The site on ribonuclease VapC from Alphaproteobacteria posed a mixed chemical problem: hydrophobic side chains lay among charged and polar groups, across helices, strands and loops. An antibody Fv had to cover the greasy surface without leaving the polar groups buried and unpaired. All structures and outcomes described here were predictions from a structural model, plausible but never checked by experiment.

Target sequence: MGSPALSLRLAGPALFDSNILIDFLSRRQEAEELILHAPGRLISVITTIEILAGTPEAAWPRARQVLSAFEELPLDDAVRDEAARIRRATRLKLPDAIILATARIHRLPLVTRNIRDFPEGSDGVILPYTLT

Starting Fv: VH: QVQLVQSGAEVKKPGASVKVSCKASGYTFTHRKIHWVRQAPGQGLEWMGEINSSSGVTNYNEKFNTRVTMTRDTSTSTVYMELSSLRSEDTAVYYCVLPPLLVSPDKADYWGQGTTVTVSS VL: DIQLTQSPSFLSASVGDRVTITCSASTSISYIEWYQQKPGKAPKLLIYTTNNLQSGVPSRFSGSGSGTEFTLTISSLQPEDFATYYCHQKGLFTSTFGQGTKLEIK

Predicted structure:
């Protein structure tokens, strides 16, 4: 009995949130299929920090190898200013505001399981699968 | 303007090693990966591996995994590919490649001029 | 771990012909790239993400396909299109080229 979420394919390049990379590092089939077939794989520098901080140093070689499969987008002036606007206008915590700003500045959809902070139906936010 | 300038042609004997350099300019070196691709005479393109210029993380084609080493020097914006235990089958043109970025306004790929390595007894 | 097989390996055609080159993947993939290589030159990217033309590439080139089957089409072959064409796939950690299709202009 396959899950409909196991067959999701992204239509184009996307910015991936940390929870998707954590799922991949935990060998979740849903994340493996999603990331393997992604047309373009991008992350914020914030995501790099979150992955390394949440990974034991003994596992950093594999975490860095996985991170290297993604194009990392910097916290430049444009992202900084947009993150400030998002922070003023929402209740997002600063890391999430920077990640959303990165997606908006680069006109990328944001792929995340964090539906609580990024309501489904917001333009540019994709909930790719749910974990059972 | 992006340039990848490779070291000159090499003639080697079987069992020796070769180290090819690729000097990059015209972009932020530490934000990109460099790939190495070779082509034997009359043959197709063969991907050898890649190096992340920032972290130094490498991924190699398993065919070469025990014989290839890729390194970089961020102070000179240079990557190196070293192939050891050379065989006549390693005679090829070796290219360094800067693949395009997904969100760059310039989505071009850039190839070095190629380095001919000849392995003969 | 993905293998790409091009068909045909060799093709002879006349100026003005419509030419189609096929790339078959050993497993389902989302996108491929197409490269052109002229004799004595480094390859150059023609098509990225299956069907997007690189800047400066003539509109007679097109790409299509999905899953395991992808095609490169030249709608009206020109003398400068004499070259070898390679499909290419980027995996998470590795890349793979097809074996190439040598296109000769009659």
């Amino acid at each position: 009995m396959g899950s409909p979420a196991l067959s999701l394919r992204l239509a184009g390049p996307a910015l991936f949130d940390s929870n998707i990379l954590i799922d991949f590092l935990s060998r979740r089939q849903e994340a493996e299929e999603l990331i393997l077939h992604a047309p373009g794989r991008l992350i914020s520098v914030i995501t790099t920090i979150e992955i390394l901080a949440g990974t034991p140093e003994a596992a950093w070689p594999r975490a860095r190898q996985v991170l290297s499969a993604f194009e990392e987008l910097p916290l430049d002036d444009a992202v900084r200013d947009e993150a400030a606007r998002i922070r003023r206008a929402t209740r997002l915590k600063l890391p999430d505001a920077i990640i959303l700003a990165t997606a908006r500045i680069h006109r990328l959809p944001l792929v995340t399981r964090n539906i609580r902070d990024f309501p489904e139906g917001s333009d540019g936010v994709i909930l790719p699968y749910t974990l059972t | 303007q992006v340039q990848l300038v490779q070291s000159g042609a090499e003639v080697k004997k079987p069992g020796a090693s070769v180290k090819v350099s690729c000097k990059a300019s015209g972009y932020t070196f530490t934000h990109r990966k460099i790939h190495w691709v070779r082509q034997a005479p009359g043959q197709g393109l063969e991907w050898m591996g890649e190096i992340n210029s920032s972290s130094g993380v490498t991924n190699y084609n398993e065919k070469f995994n025990t014989r290839v080493t890729m390194t970089r020097d961020t102070s000179t914006s240079t990557v190196y590919m070293e192939l050891s235990s050379l065989r006549s089958e390693d005679t090829a043109v070796y290219y360094c490649v800067l693949p395009p970025l997904l969100v760059s306004p310039d989505k071009a790929d850039y190839w070095g001029q190629g380095t001919t390595v000849t392995v003969s007894s | 771990d993905i293998q790409l097989t091009q068909s045909p390996s060799f093709l002879s055609a006349s100026v003005g012909d419509r030419v189609t080159i096929t790339c078959s993947a050993s497993t389902s993939i989302s996108y491929i790239e197409w490269y052109q290589q002229k004799p004595g030159k480094a390859p150059k990217l023609l098509i990225y993400t299956t069907n997007n033309l690189q800047s400066g590439v003539p509109s007679r080139f097109s790409g299509s396909g999905s899953g395991t089957e992808f095609t490169l089409t030249i709608s009206s072959l020109q003398p400068e299109d004499f070259a070898t064409y390679y499909c290419h796939q980027k995996g998470l950690f590795t890349s793979t080229f097809g074996q190439g299709t040598k296109l000769e202009i009659k």

Numbering ran sequentially along each chain. Binder residues are marked heavy or light, and all others belong to the target. Each design was made from, and compared with, the best so far, called the working design.

The predicted effect of tyrosine in place of heavy Val103, in CDR-H3, was a large reduction in binding. Valine had rested against target Leu42 and Leu108. Tyrosine kept Leu42, reached Leu73 and His106 and hydrogen-bonded to Glu71, but left Leu108, while heavy Leu101 and Leu102 lost their packing. Fitting the ring may have unsettled the loop, and valine stayed.

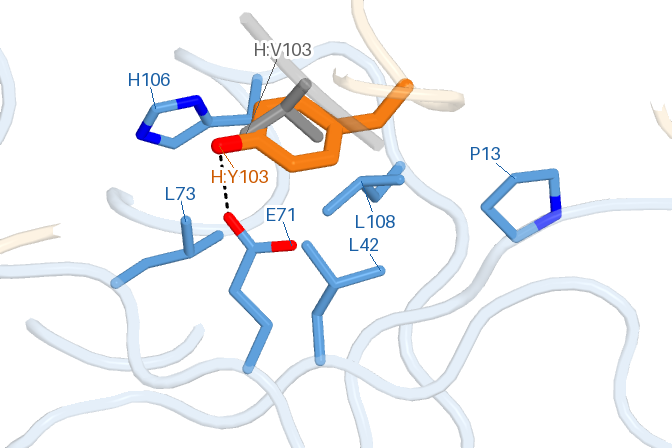
Tyrosine (orange) in place of heavy Val103 (gray), with target Leu42, Glu71, Leu73, His106 and Leu108 in blue. The close-ups each come from a single predicted structure, whose polar contacts are dashed; only those that persist from model to model count as bonds in the text.

Arginine in place of heavy Leu102 was expected to impair binding severely. Leucine had lain against target Gly40 and Leu42, with its backbone hydrogen-bonded to Glu71. Arginine lost that bond and only grazed Pro13, Pro39 and Gly40, suggesting that a long, charged side chain could not settle beside these strands. It was dropped.

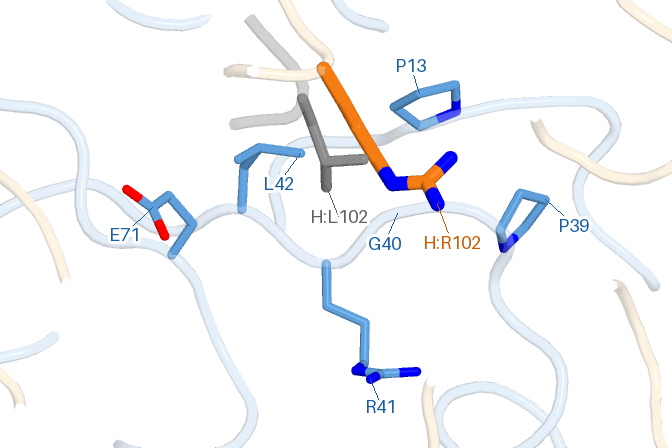
Arginine in place of heavy Leu102, with target Pro13, Pro39, Gly40, Leu42 and Glu71.

When it came to glutamate in place of light Ser30 together with glycine in place of light Leu92, predicted binding got far worse. The CDR-L1 serine had hydrogen-bonded to the backbone of target His37, and the CDR-L3 leucine had nestled among Phe24, Ile35, Leu36, Arg41 and Ala69. The variant could not be placed reliably and was set aside. Uncovering that largely hydrophobic patch was a plausible cause, though neither substitution was tested alone.

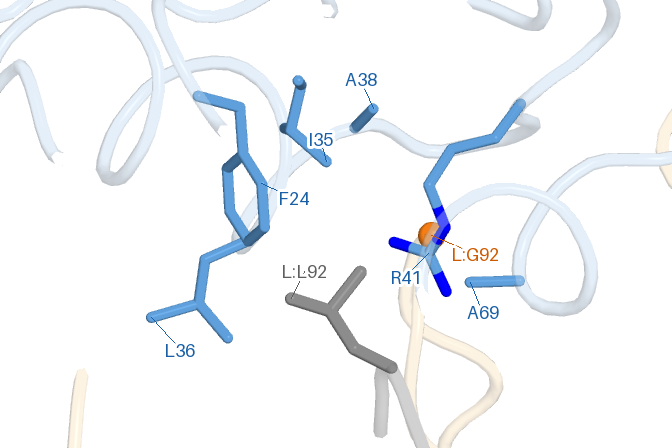
Glycine in place of light Leu92, overlaid on the earlier pose, with target Phe24, Ile35, Leu36, Arg41 and Ala69.

For asparagine in place of light Phe93, the model predicted greatly impaired binding. The CDR-L3 ring had leaned on Gln65 and Val66 of a target helix, and without it no dependable binding geometry emerged. A small polar amide was presumably a poor replacement for a broad nonpolar face. Phenylalanine remained.

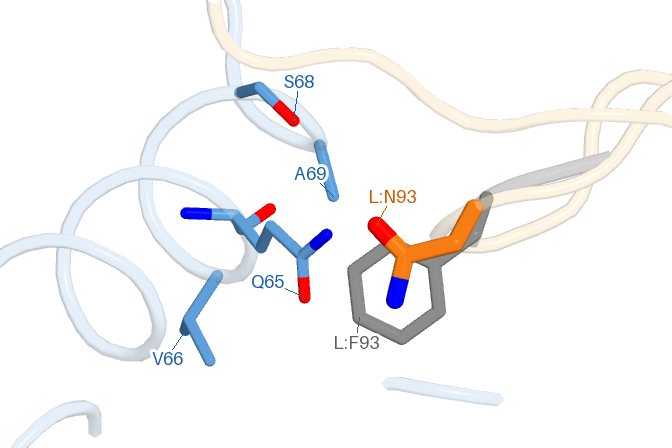
Asparagine in place of light Phe93, with target Gln65, Val66, Ser68 and Ala69.

Threonine in place of heavy Asn59, in CDR-H2, was predicted to make the Fv a looser binder. Asparagine had hydrogen-bonded to target Gln65, which threonine scarcely reached, perhaps because its hydroxyl sits closer to the backbone. The substitution was not kept.

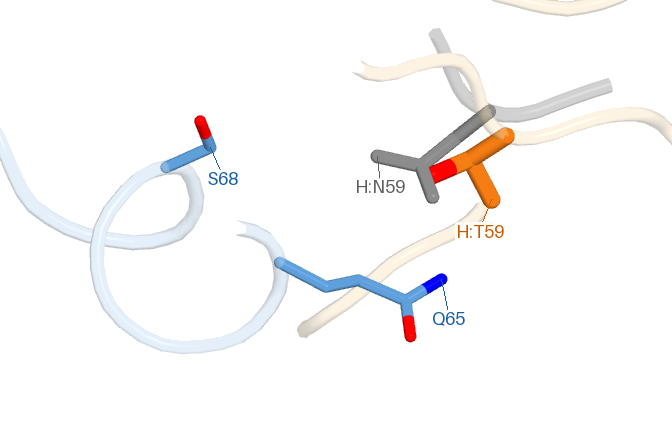
Threonine in place of heavy Asn59, with target Gln65 and Ser68.

The short version for proline in place of heavy Leu102 plus leucine in place of heavy Val103: much worse predicted binding. Proline still touched target Leu42, but the backbone bond to Glu71 vanished, consistent with proline having no amide hydrogen. The new leucine merely brushed Pro13, away from Leu42 and Leu108. Elsewhere heavy Arg32 gained a salt bridge to Glu71 and light Leu92 left Phe24, suggesting a wider shift that could not be assigned to either substitution. Both were discarded.

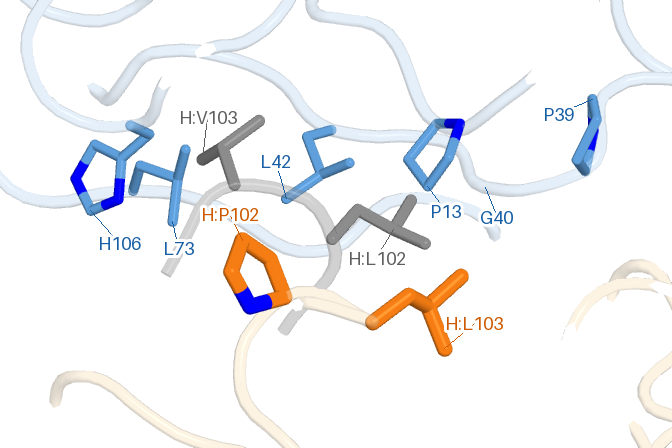
Proline and leucine in place of heavy Leu102 and Val103, with the old binder overlaid on the new pose beside target Pro13, Gly40 and Leu42.

The modelled effect of asparagine in place of light Ser30 and tryptophan in place of light Tyr31 was a reduction in binding. These CDR-L1 positions kept their contacts with target His37 and Pro39, while asparagine added a hydrogen bond to Arg9 and tryptophan one to the Ala38 backbone. The contacts did not explain the loss, and the starting Fv remained the working design.

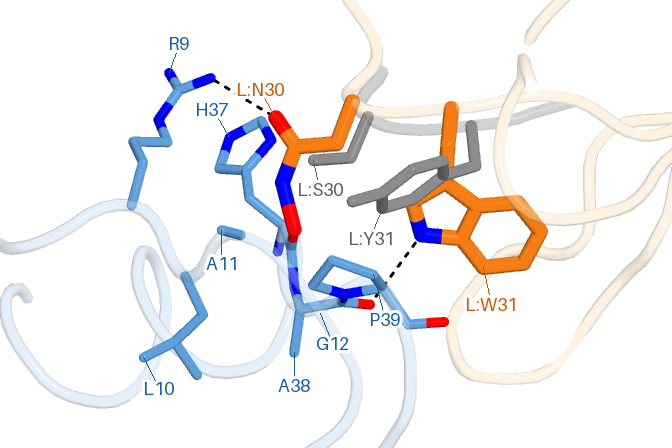
Asparagine and tryptophan in place of light Ser30 and Tyr31, with target Arg9, His37, Ala38 and Pro39.

Arginine in place of heavy Leu101, with phenylalanine in place of light Tyr31, was predicted to improve binding. Where leucine had simply rested on target Glu71, arginine formed a salt bridge. Phenylalanine kept Pro39 and added Ala38, a nonpolar stretch plausibly suited to a ring without a hydroxyl. Nearby, heavy Leu102 gained packing on Glu71, heavy Val103 reached His106, and the light Ser30 hydrogen bond moved from the backbone of His37 to its side chain. Either substitution could have supplied the gain, and both entered the working design.

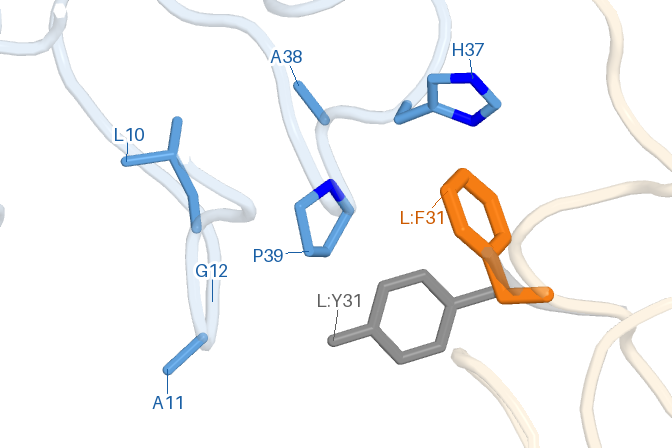
Phenylalanine in place of light Tyr31, with target His37, Ala38 and Pro39.

As for arginine in place of heavy Val103, predicted binding stayed about where it was. Like valine, arginine lay against target Leu42, His106 and Leu108. It gave up Leu73 but hydrogen-bonded to the His106 backbone and, through its own backbone, to Glu71, amid mixed gains and losses elsewhere. Its flexible hydrocarbon stem may have stood in for valine as the rigid tyrosine had not. Valine was retained.

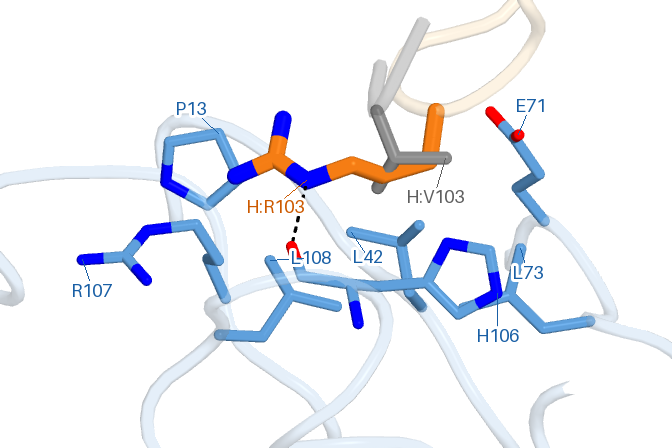
Arginine in place of heavy Val103, with target Leu42, Glu71, Leu73, His106 and Leu108.

The prediction for serine in place of light Phe93 was sharply impaired binding. In the working design the ring covered target Gln65, Val66 and Ala69. Serine held no lasting contact, and heavy Asn59 also lost its bond to Gln65. As with asparagine, a small polar group seemed unable to cover this helix, so the ring stayed.

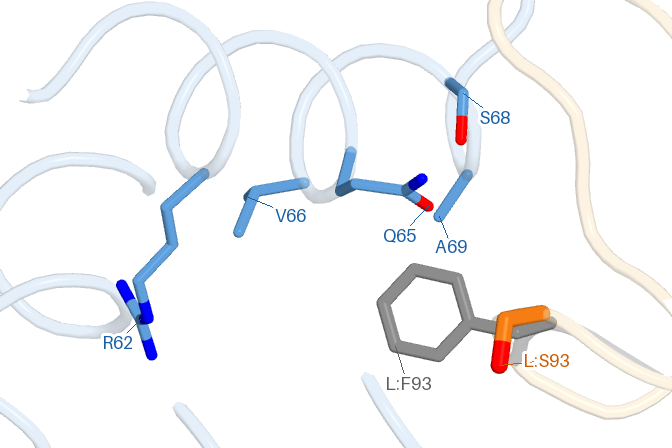
Serine in place of light Phe93, with target Gln65, Val66 and Ala69.

Tyrosine in place of light Gly91 and phenylalanine in place of light Leu92 were expected to make the Fv a far looser binder. Glycine had just skimmed target Arg41, while leucine sat against Phe24, Arg41 and Ala69. No trustworthy arrangement of the new complex was found. Adjacent rings may have crowded CDR-L3, but their separate effects were unknown, and neither was carried forward.

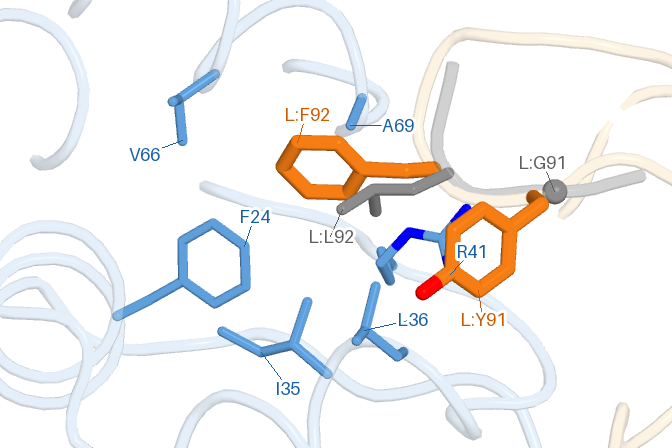
Tyrosine and phenylalanine in place of light Gly91 and Leu92, with target Phe24, Ile35, Leu36, Arg41 and Ala69.

In short, aspartate in place of heavy Val57 meant worse predicted binding. The CDR-H2 valine had spanned target Arg64, Gln65 and Ser68. Aspartate contacted only Arg64, forming a salt bridge, and heavy Asn59 lost its bond to Gln65. The ion pair apparently did not repay the lost contacts and the cost of stripping water from a carboxylate. Valine was kept.

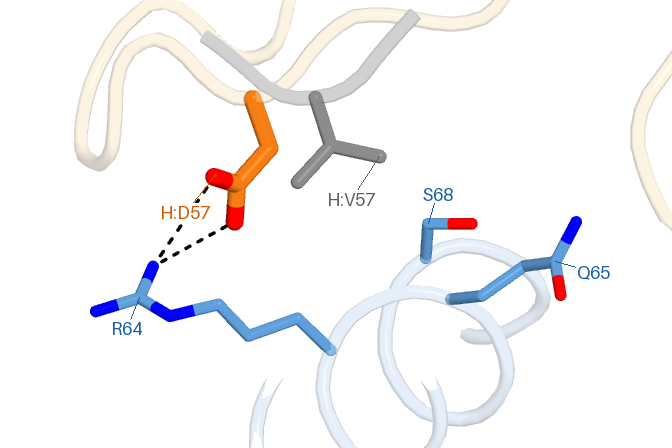
Aspartate in place of heavy Val57, with target Arg64, Gln65 and Ser68.

Judged against the working design, the computed effect of alanine in place of heavy Leu102 was an improvement in binding. Alanine gave up target Gly40 and Arg41 but still fitted against Leu42 and Glu71, preserving the backbone bond to Glu71 that arginine and proline had lost. Heavy Pro105 now met Pro13, although heavy His31 left Pro74 and light Leu92 left Ala69. The smaller side chain may have let CDR-H3 seat more comfortably. This became the working design.

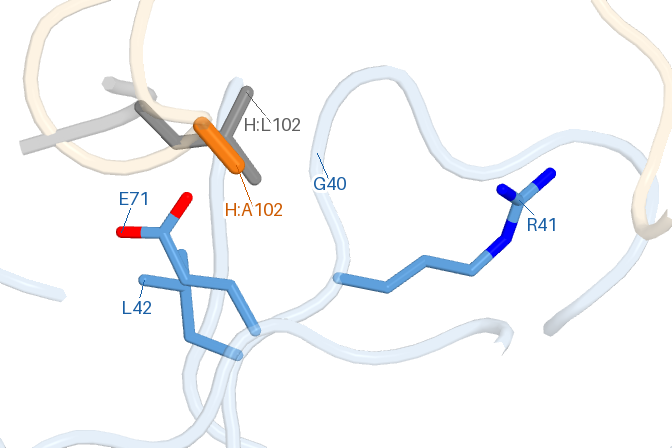
Alanine in place of heavy Leu102, with target Gly40, Arg41, Leu42 and Glu71.

Alanine in place of light Ser95 was predicted to make little difference to binding. Neither residue at this CDR-L3 position stayed in touch with the target, so removing the hydroxyl had no evident consequence for the interface. Serine remained.

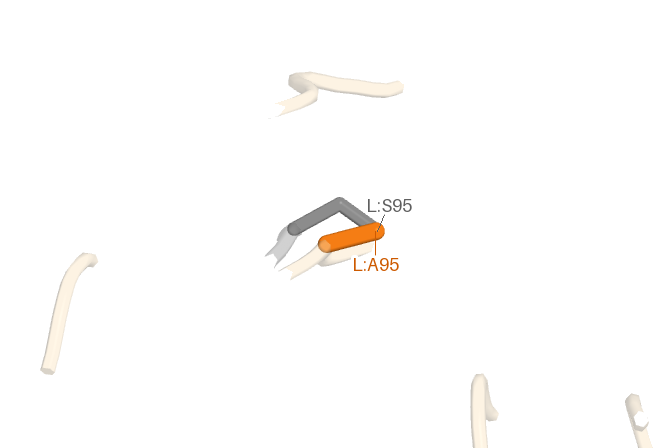
Alanine in place of light Ser95, with no target residue near enough to draw.

With serine in place of light Asn51 and leucine in place of light Gln54, expected binding stayed roughly where it was. These CDR-L2 positions made no persistent target contact before or after. Light Leu92 regained target Ala69 without apparent benefit, and the pair was not adopted.

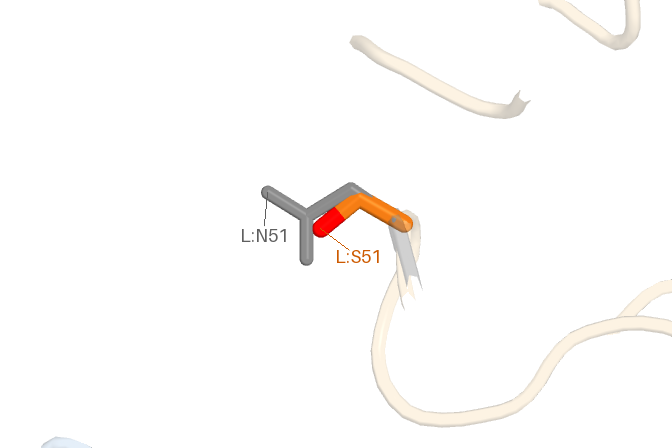
Serine in place of light Asn51, with no target residue close enough to show.

The best design overall carried arginine in place of heavy Leu101, alanine in place of heavy Leu102 and phenylalanine in place of light Tyr31. It was predicted to bind far better than the starting Fv, with a confidently modelled interface.

Final Fv: VH: QVQLVQSGAEVKKPGASVKVSCKASGYTFTHRKIHWVRQAPGQGLEWMGEINSSSGVTNYNEKFNTRVTMTRDTSTSTVYMELSSLRSEDTAVYYCVLPPRAVSPDKADYWGQGTTVTVSS VL: DIQLTQSPSFLSASVGDRVTITCSASTSISFIEWYQQKPGKAPKLLIYTTNNLQSGVPSRFSGSGSGTEFTLTISSLQPEDFATYYCHQKGLFTSTFGQGTKLEIK

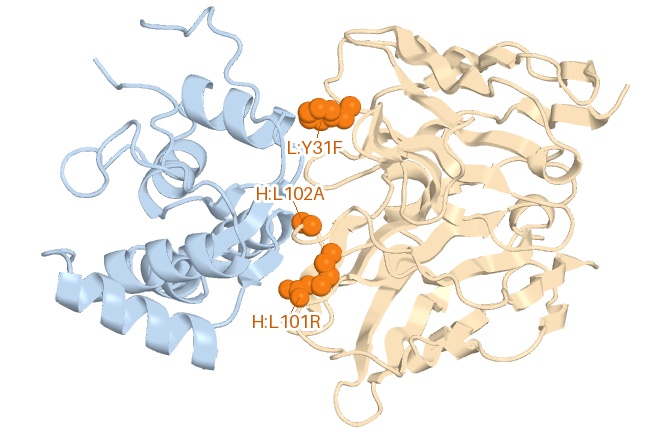
The whole final complex, with the target pale blue, the binder pale orange and the side chains that differ from the start as orange spheres.

Against this target, the predictions favored a CDR-H3 arranged around Glu71 and Leu42. That meant a small residue at heavy 102 with its backbone bonded to Glu71, and a side chain at heavy 103 that reached both Leu42 and Leu108, as valine and arginine did. Arginine at heavy 101, paired with Glu71, and phenylalanine at light 31, over Pro39, were favored as a combination.

In CDR-L3 the predictions favored leucine at light 92 against Phe24, Ile35 and Leu36, though it was only ever replaced alongside another residue, and an aromatic ring at light 93 by Gln65. Along that same helix, they preferred valine at heavy 57 and asparagine at heavy 59 to the replacements tried. Heavy Lys33, never varied, bonded to the Ser68 backbone, and light Ser30 bonded to His37.

The predictions disfavored losing the CDR-H3 backbone bond, tyrosine at heavy 103, small polar residues at light 93, and the paired substitutions that removed or enlarged the side chain at light 92. An added hydrogen bond or salt bridge was not by itself a sign of better predicted binding.